Designing a minibinder for an archaeal Lrp/AsnC ligand binding domain

The target is an Lrp/AsnC ligand binding domain-containing protein from a Candidatus Bathyarchaeota archaeon. Its site combines an exposed strand edge with largely hydrophobic helical surfaces.

Target sequence: MIFIVFADIEAAREKEAYLSVAEISKLPNVKGVYLTFGGHDFVVIHEAPDLASAVQTAVKIRNIPGVTDTETIICMDIHEVFGS

Starting binder, 84 residues: GNLTVNLTLKPYDPPEGGKRGIKLEVDIEVDPSVLTKEVRRLKREIEKLVKEFNENVDEMSEKELNKAFEKILKKIVELLRAAQ

The two are predicted to dock like this:
Amino acid sequence: MIFIVFADIEAAREKEAYLSVAEISKLPNVKGVYLTFGGHDFVVIHEAPDLASAVQTAVKIRNIPGVTDTETIICMDIHEVFGS
Amino acid sequence: GNLTVNLTLKPYDPPEGGKRGIKLEVDIEVDPSVLTKEVRRLKREIEKLVKEFNENVDEMSEKELNKAFEKILKKIVELLRAAQ
């Protein structure tokens, strides 16, 4: 199951946060980490088998020094919803 | 479409005393053209399930957390199908 974490970075800690973003990409379940230009500062796309595992990843991201806020969007495969 | 469903996971500052530091948020917008009795019932059920999830999130085991989440997702699928 795919989860998308939007995250914001404290302006005074941009260099530290940039290095931390690189460390996020090393997490075993992370599919991609992208800097964003609008709305939020970066996005993490990750896969987890269940909500409890997704929460662990979201908390790890929230706890990165310089990360000020996070929001996780929960994704469903369109074929699981509308497929037969 | 005539239906939007936003389901998000919000981690917040670490709680005192064994709290998980997470909540689910749901926002369901239904166009009047598809706001049938069934759609309204499903919307209310989903909102109730999310409220109950958040009220119990700190006391649930990982298994109970995942099961409660799966129940919410199943009802969202029912809503998405009913509004077609």

The binder's first strand pairs with target Thr72 and Ile74, placing side chains near target Val55, Ala58 and Arg62. Its second helix runs from target Asp50, Leu51 and Ala52, past Met1 and Met76, to Val81 and Phe82.

All structures and binding outcomes here are predictions from modeled interfaces, not measurements. Mutations always refer to the binder, and each variant is built from the best design so far, called the parent sequence.

1. P11T replaces a first-strand proline that rests against target Ala58. With the parent sequence as the baseline, it raises predicted affinity and is carried forward. Binder Thr11 keeps that contact, reaches target Arg62 and hydrogen bonds with target Thr70. Unlike proline, threonine has a backbone NH to donate, which probably helps extend the strand pairing.

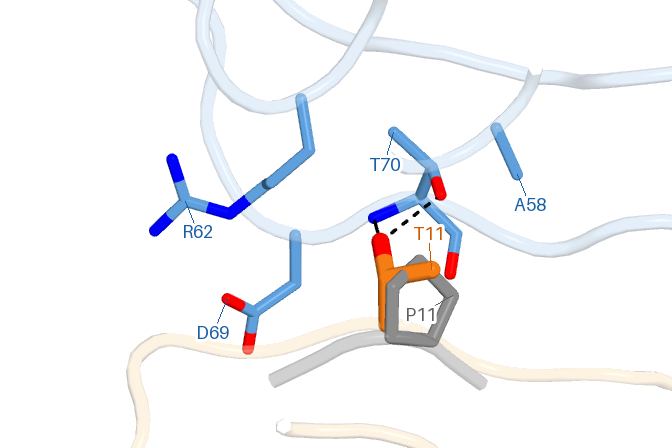
P11T near target Ala58, Arg62 and Thr70, with the old side chain gray, the new one orange and target residues blue. Each close-up shows one of several predicted models, with close polar atoms joined by dashes; the description keeps to bonds found in a majority of the models.

2. T8S removes a methyl group from a strand residue touching target Glu71 and Ile73. Carrying it, the binder is about unchanged in predicted binding, so the parent sequence stays. Serine gives up target Ile73 but hydrogen bonds to Glu71, perhaps an even exchange.

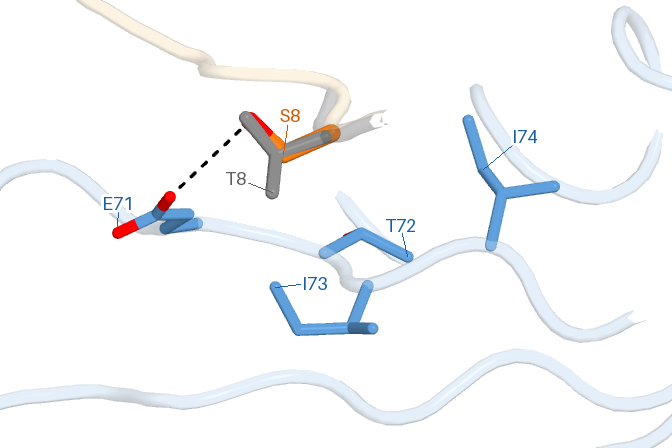
T8S beside target Glu71 and Ile73.

3. K10E, D13A, L24A and V77A come together. Binder Lys10 touches target Glu71, Asp13 forms a salt bridge with target Arg62, Leu24 grazes target Ile74, and Val77 meets target Met76 and Val81. The variant shows reduced predicted binding and is dropped. The salt bridge disappears, and binder Leu9 loses its packing against target Val55 and Thr72. The strand may be seated less well, though no single mutation can be blamed.

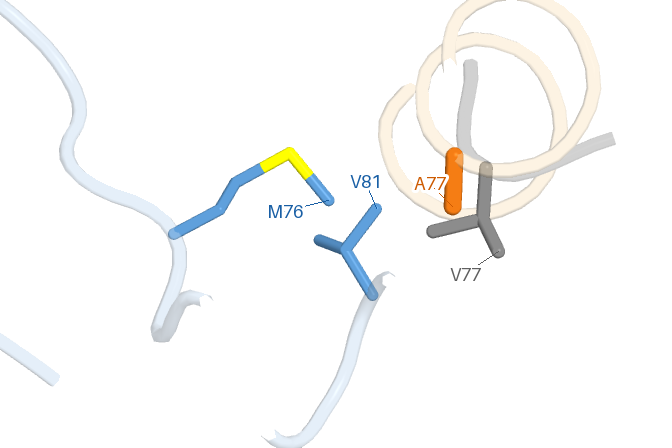
V77A beside target Met76 and Val81.

4. E62L changes a second-helix glutamate lying against target Ala52. Relative to the parent sequence, it lowers predicted affinity and is discarded. Leucine still touches that alanine, and binder Lys10 even gains a salt bridge to target Glu71, so the contacts do not explain the loss.

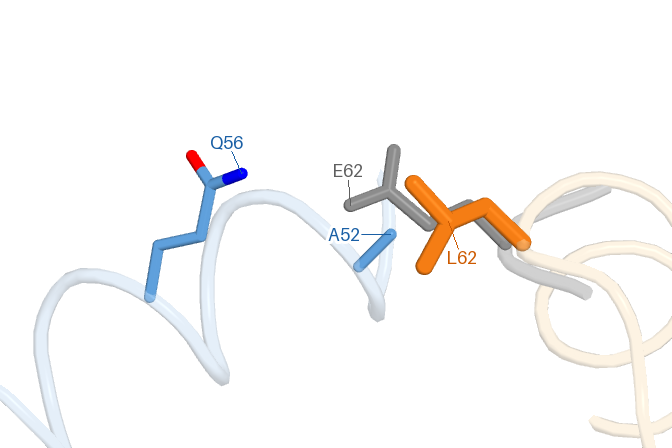
E62L near target Ala52 and Gln56.

5. S61T and K71R alter residues with no lasting target contact, while L80M alters one touching target Val81 and Phe82. With all three, the binder is essentially unchanged in modeled binding, and the parent sequence stands. Methionine covers the same hydrophobic pair, and the other two positions stay out of the interface.

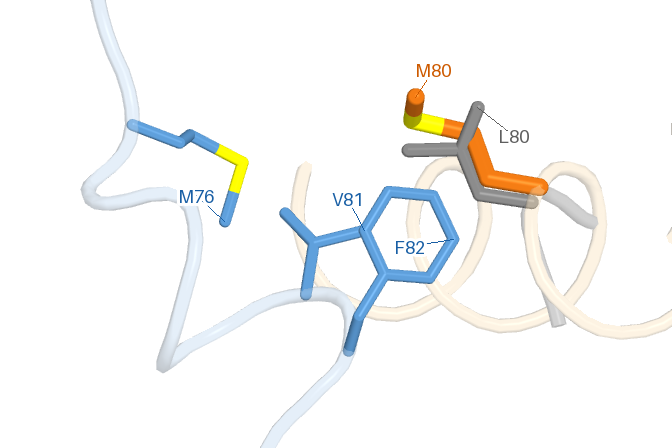
L80M beside target Val81 and Phe82.

6. L73D replaces a second-helix leucine that leans on target Met1. This variant shows weaker predicted binding and is not kept. Aspartate loses that contact and sits near target Glu80, while binder Leu80 leaves target Phe82. Lost hydrophobic packing and repulsion between like charges probably both contribute.

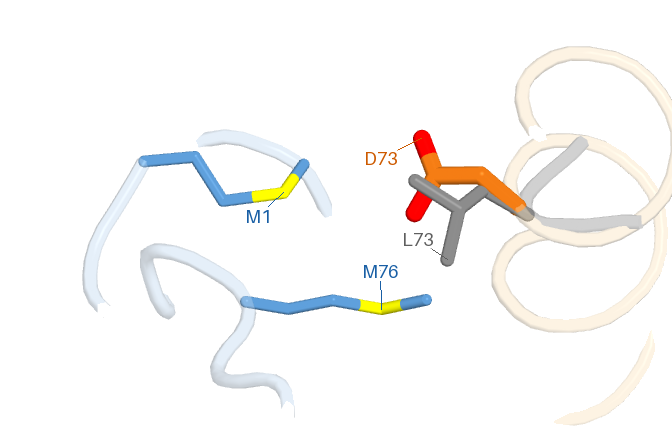
L73D beside target Met1 and Met76.

7. T11L, V77A and L80M are combined. Binder Thr11 touches target Ala58 and Arg62 and bonds to Thr70, while binder Val77 and Leu80 together cover target Met76, Val81 and Phe82. Against the parent sequence, the set raises predicted affinity, and all three are carried forward. Binder Leu11 gives up the hydrogen bonds but adds target Val59, Ala77 retains only target Val81, and Met80 keeps its partners. Elsewhere, binder Phe69 gains target Phe3, and Lys10 forms a salt bridge with target Glu71. Better hydrophobic burial at position 11 is a plausible cause, but it is not tested alone.

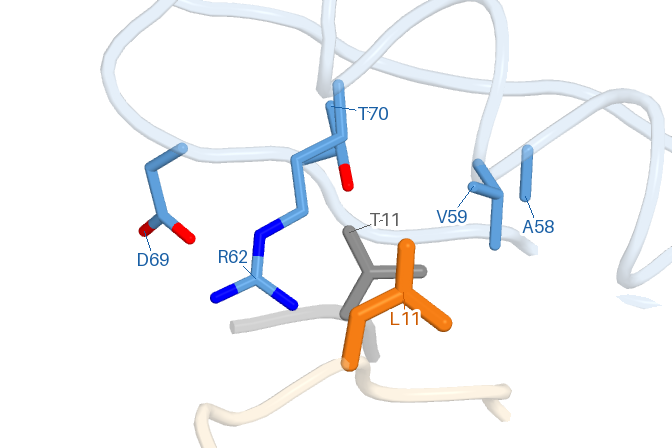
T11L among target Ala58, Val59, Arg62 and Thr70.

8. M60W, E62V, K71R and L73V come next. Binder Met60 and Lys71 lack stable target contacts, Glu62 touches target Ala52, and Leu73 touches target Met1 and Met76. Carrying these, the binder is impaired in predicted binding, and none is retained. Binder Val73 keeps both partners, but Leu65 loses target Leu51 and Ala52, and Asn66 loses its hydrogen bond to target Asp50. The start of the second helix appears to loosen.

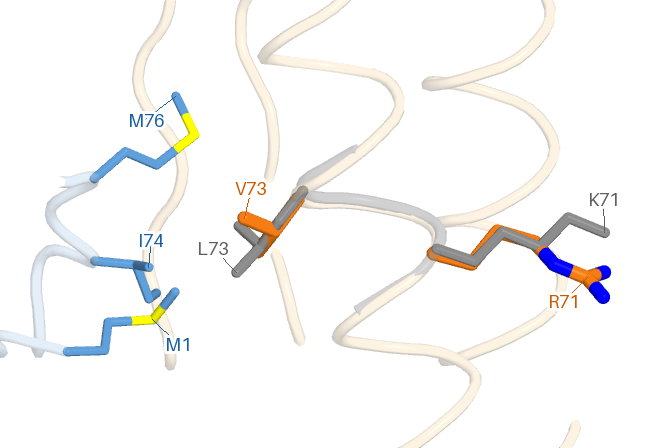
L73V and K71R with target Met1, Ile74 and Met76.

9. Y12F, N66Y, A77S and M80P are made together. Binder Tyr12 skims target Arg62, and Asn66 hydrogen bonds to target Asp50 and the backbone of Leu51 and Ala52. Binder Ala77 and Met80 share target Val81, with Met80 also reaching target Phe82. The variant shows greatly reduced predicted binding and is dropped. No reliable bound arrangement emerges, so its contacts are unknown. Tyrosine may not fit the asparagine's polar niche, and proline may disrupt the helix.

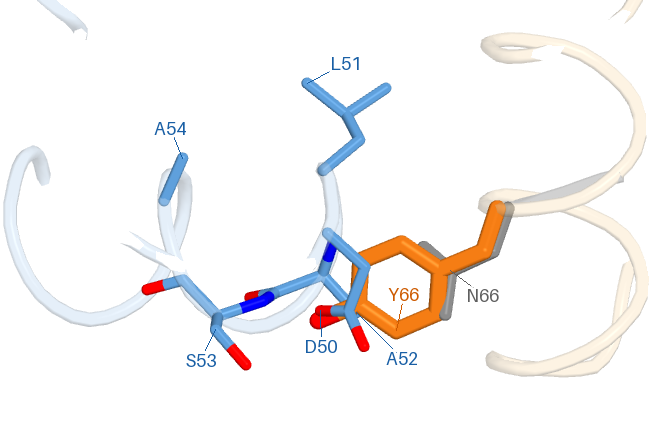
N66Y overlaid on the parent sequence's pose, near target Asp50, Leu51 and Ala52.

10. T8S returns in the current background, where threonine still touches target Glu71 and Ile73. It keeps predicted affinity near baseline and is not adopted. Serine again trades the Ile73 contact for a hydrogen bond to Glu71, suggesting that either small hydroxyl side chain serves.

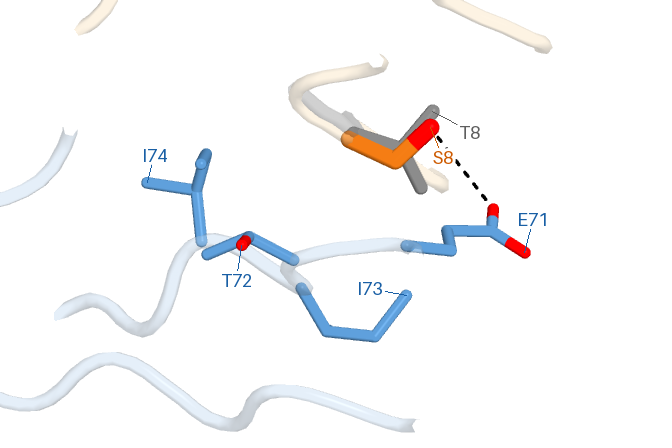
T8S along the target strand from Glu71 to Ile74.

11. K10W, Y12I and L24F replace, respectively, the salt-bridge partner of target Glu71 and residues that brush target Arg62 and Ile74. So modified, the binder is impaired in predicted binding, and the parent sequence remains. Binder Phe24 now packs against target Leu51 and Ile74, but Trp10 cannot form the salt bridge. Binder Leu9 also loses target Val55, and Asn66 its bond to target Asp50. The added bulk may displace neighboring contacts.

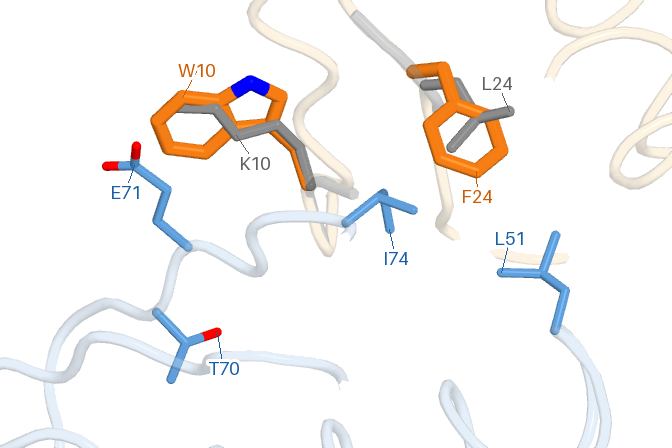
K10W and L24F with target Leu51, Glu71 and Ile74.

12. L11Y replaces the leucine nestled against target Ala58, Val59 and Arg62. The variant shows reduced modeled binding and is set aside. Tyrosine reaches target Thr70 and hydrogen bonds to Thr72 but leaves Val59, while binder Leu9 loses target Val55. The ring probably fits this patch less well than leucine.

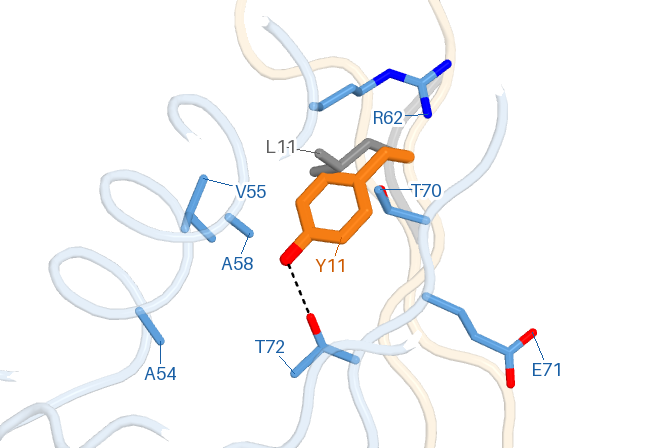
L11Y among target Val55, Ala58, Arg62, Thr70 and Thr72.

13. L11D changes that same leucine, alongside F53M, F69L and R81L. Binder Phe53 touches target Leu51, Phe69 spans target Met1, Phe3, Leu51 and Ile74, and Arg81 touches target Phe82 and bonds to the Val81 backbone. Compared with the parent sequence, the set sharply lowers predicted affinity and is rejected. Binder Asp11 swaps packing for hydrogen bonds, Leu69 loses target Phe3 and Ile74, and Leu81 loses the backbone bond. Thinner hydrophobic contact in several places is the likely cost.

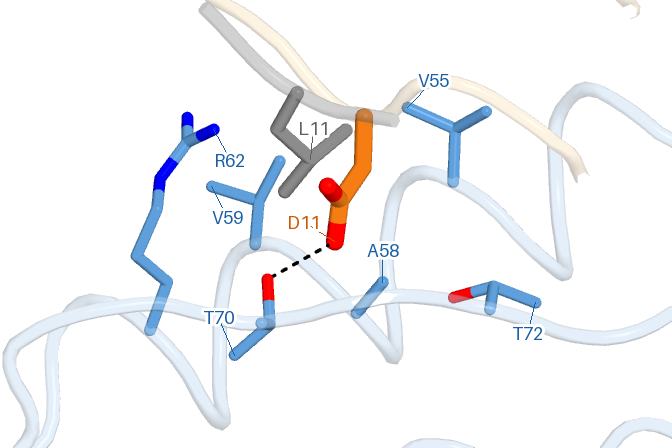
L11D among target Ala58, Val59, Arg62 and Thr70.

14. L9Y enlarges a strand residue that touches target Val55 and pairs with Thr72. Carrying it, the binder is roughly unchanged in predicted binding, so leucine stays. Tyrosine adds target Leu51, Ala58 and Ile74, plus a hydrogen bond to the Ala54 backbone. However, binder Lys10 loses its salt bridge and Phe69 loses target Phe3, which may cancel the gains.

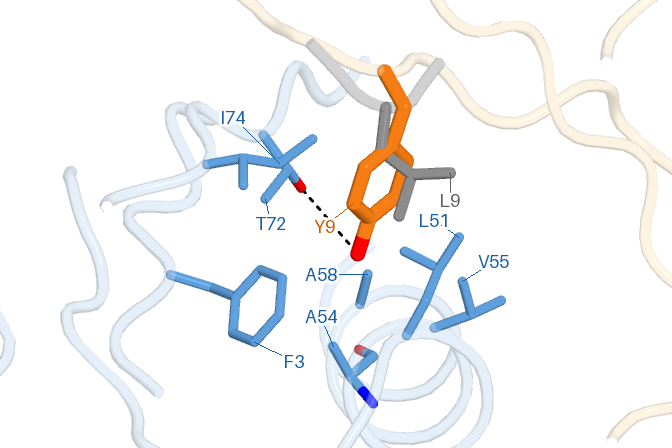
L9Y among target Leu51, Ala54, Val55, Ala58 and Ile74.

15. E29R, E62D, L65M and K71R are combined. Binder Glu29 and Lys71 make no persistent target contact, Glu62 touches target Ala52, and Leu65 touches target Leu51 and Ala52. The variant shows improved predicted binding and becomes the parent sequence. The contact partners stay the same, leaving the gain unexplained, although a subtly better fit at binder Asp62 and Met65 is possible.

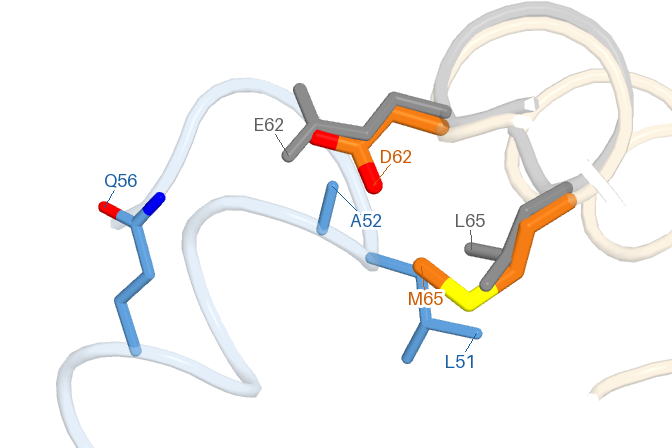
L65M and E62D near target Leu51, Ala52 and Gln56.

16. L7I, I22V, L73A and R81Q are made together. Binder Leu7 pairs with target Ile74, Ile22 touches target Val55, Leu73 covers target Met1 and Met76, and Arg81 engages target Val81 and Phe82. With the parent sequence as the baseline, they greatly lower predicted affinity and are dropped. Binder Ile7 and Val22 keep their partners, but Ala73 only grazes target Met76, Gln81 loses target Phe82, and Phe69 loses target Phe3. A gap beneath the second helix is a likely contributor.

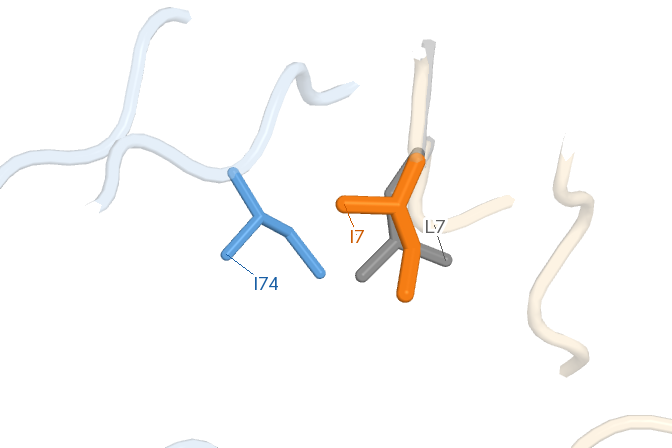
L7I beside target Ile74.

17. L11F, F69L and L73N alter three hydrophobic contacts. Binder Leu11 lies against target Ala58, Val59 and Arg62, while binder Phe69 and Leu73 cover the patch around target Met1. Carrying these, the binder is severely impaired in predicted binding, and the parent sequence stands. The complex cannot be modeled with confidence, so crowding at position 11 and lost helix packing are only possible explanations.

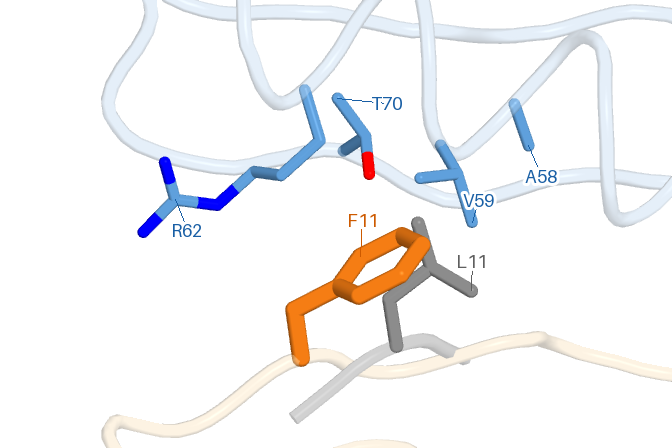
L11F near target Ala58, Val59, Arg62 and Thr70.

The best design overall is variant 15, which carries P11L, E29R, E62D, L65M, K71R, V77A and L80M relative to the start. Its interface is confidently modeled, and it is predicted to bind far better than the starting binder.

Final sequence: GNLTVNLTLKLYDPPEGGKRGIKLEVDIRVDPSVLTKEVRRLKREIEKLVKEFNENVDEMSDKEMNKAFERILKKIAELMRAAQ

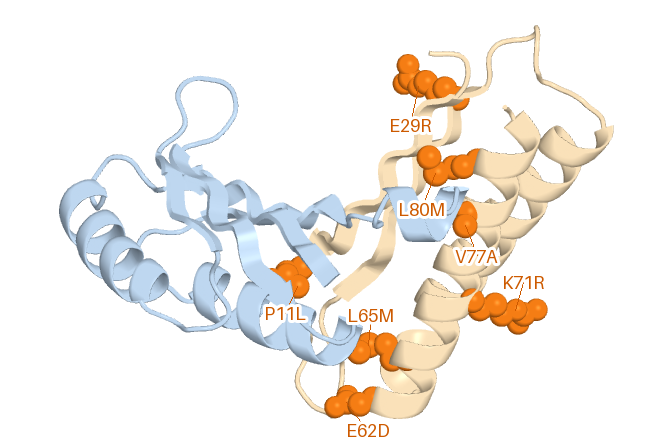
The final complex, with the target pale blue, the binder pale orange and side chains that differ from the start as orange spheres.

For this target, the predictions favor a binder strand whose positions 7 and 9 pair with target Ile74 and Thr72. Binder position 8 accepts threonine or serine, position 9 accepts leucine or tyrosine, and Lys10 complements target Glu71. At binder position 11, the best designs use leucine to reach target Ala58 and Val59, whereas variants with an aromatic ring or aspartate there fare worse.

On the binder's second helix, the favored pattern is an acidic residue at 62, methionine or leucine at 65, and Asn66 hydrogen bonding around target Asp50. Binder Phe69 and Leu73 supply hydrophobic bulk around target Met1, while methionine or leucine at 80, together with Arg81, covers target Val81 and Phe82. The predictions argue against leucine at 62 and aspartate at 73. Less certainly, because these mutations come in groups, they also discourage shrinking positions 69 and 73, placing a bulky ring at 66, or putting proline in the helix.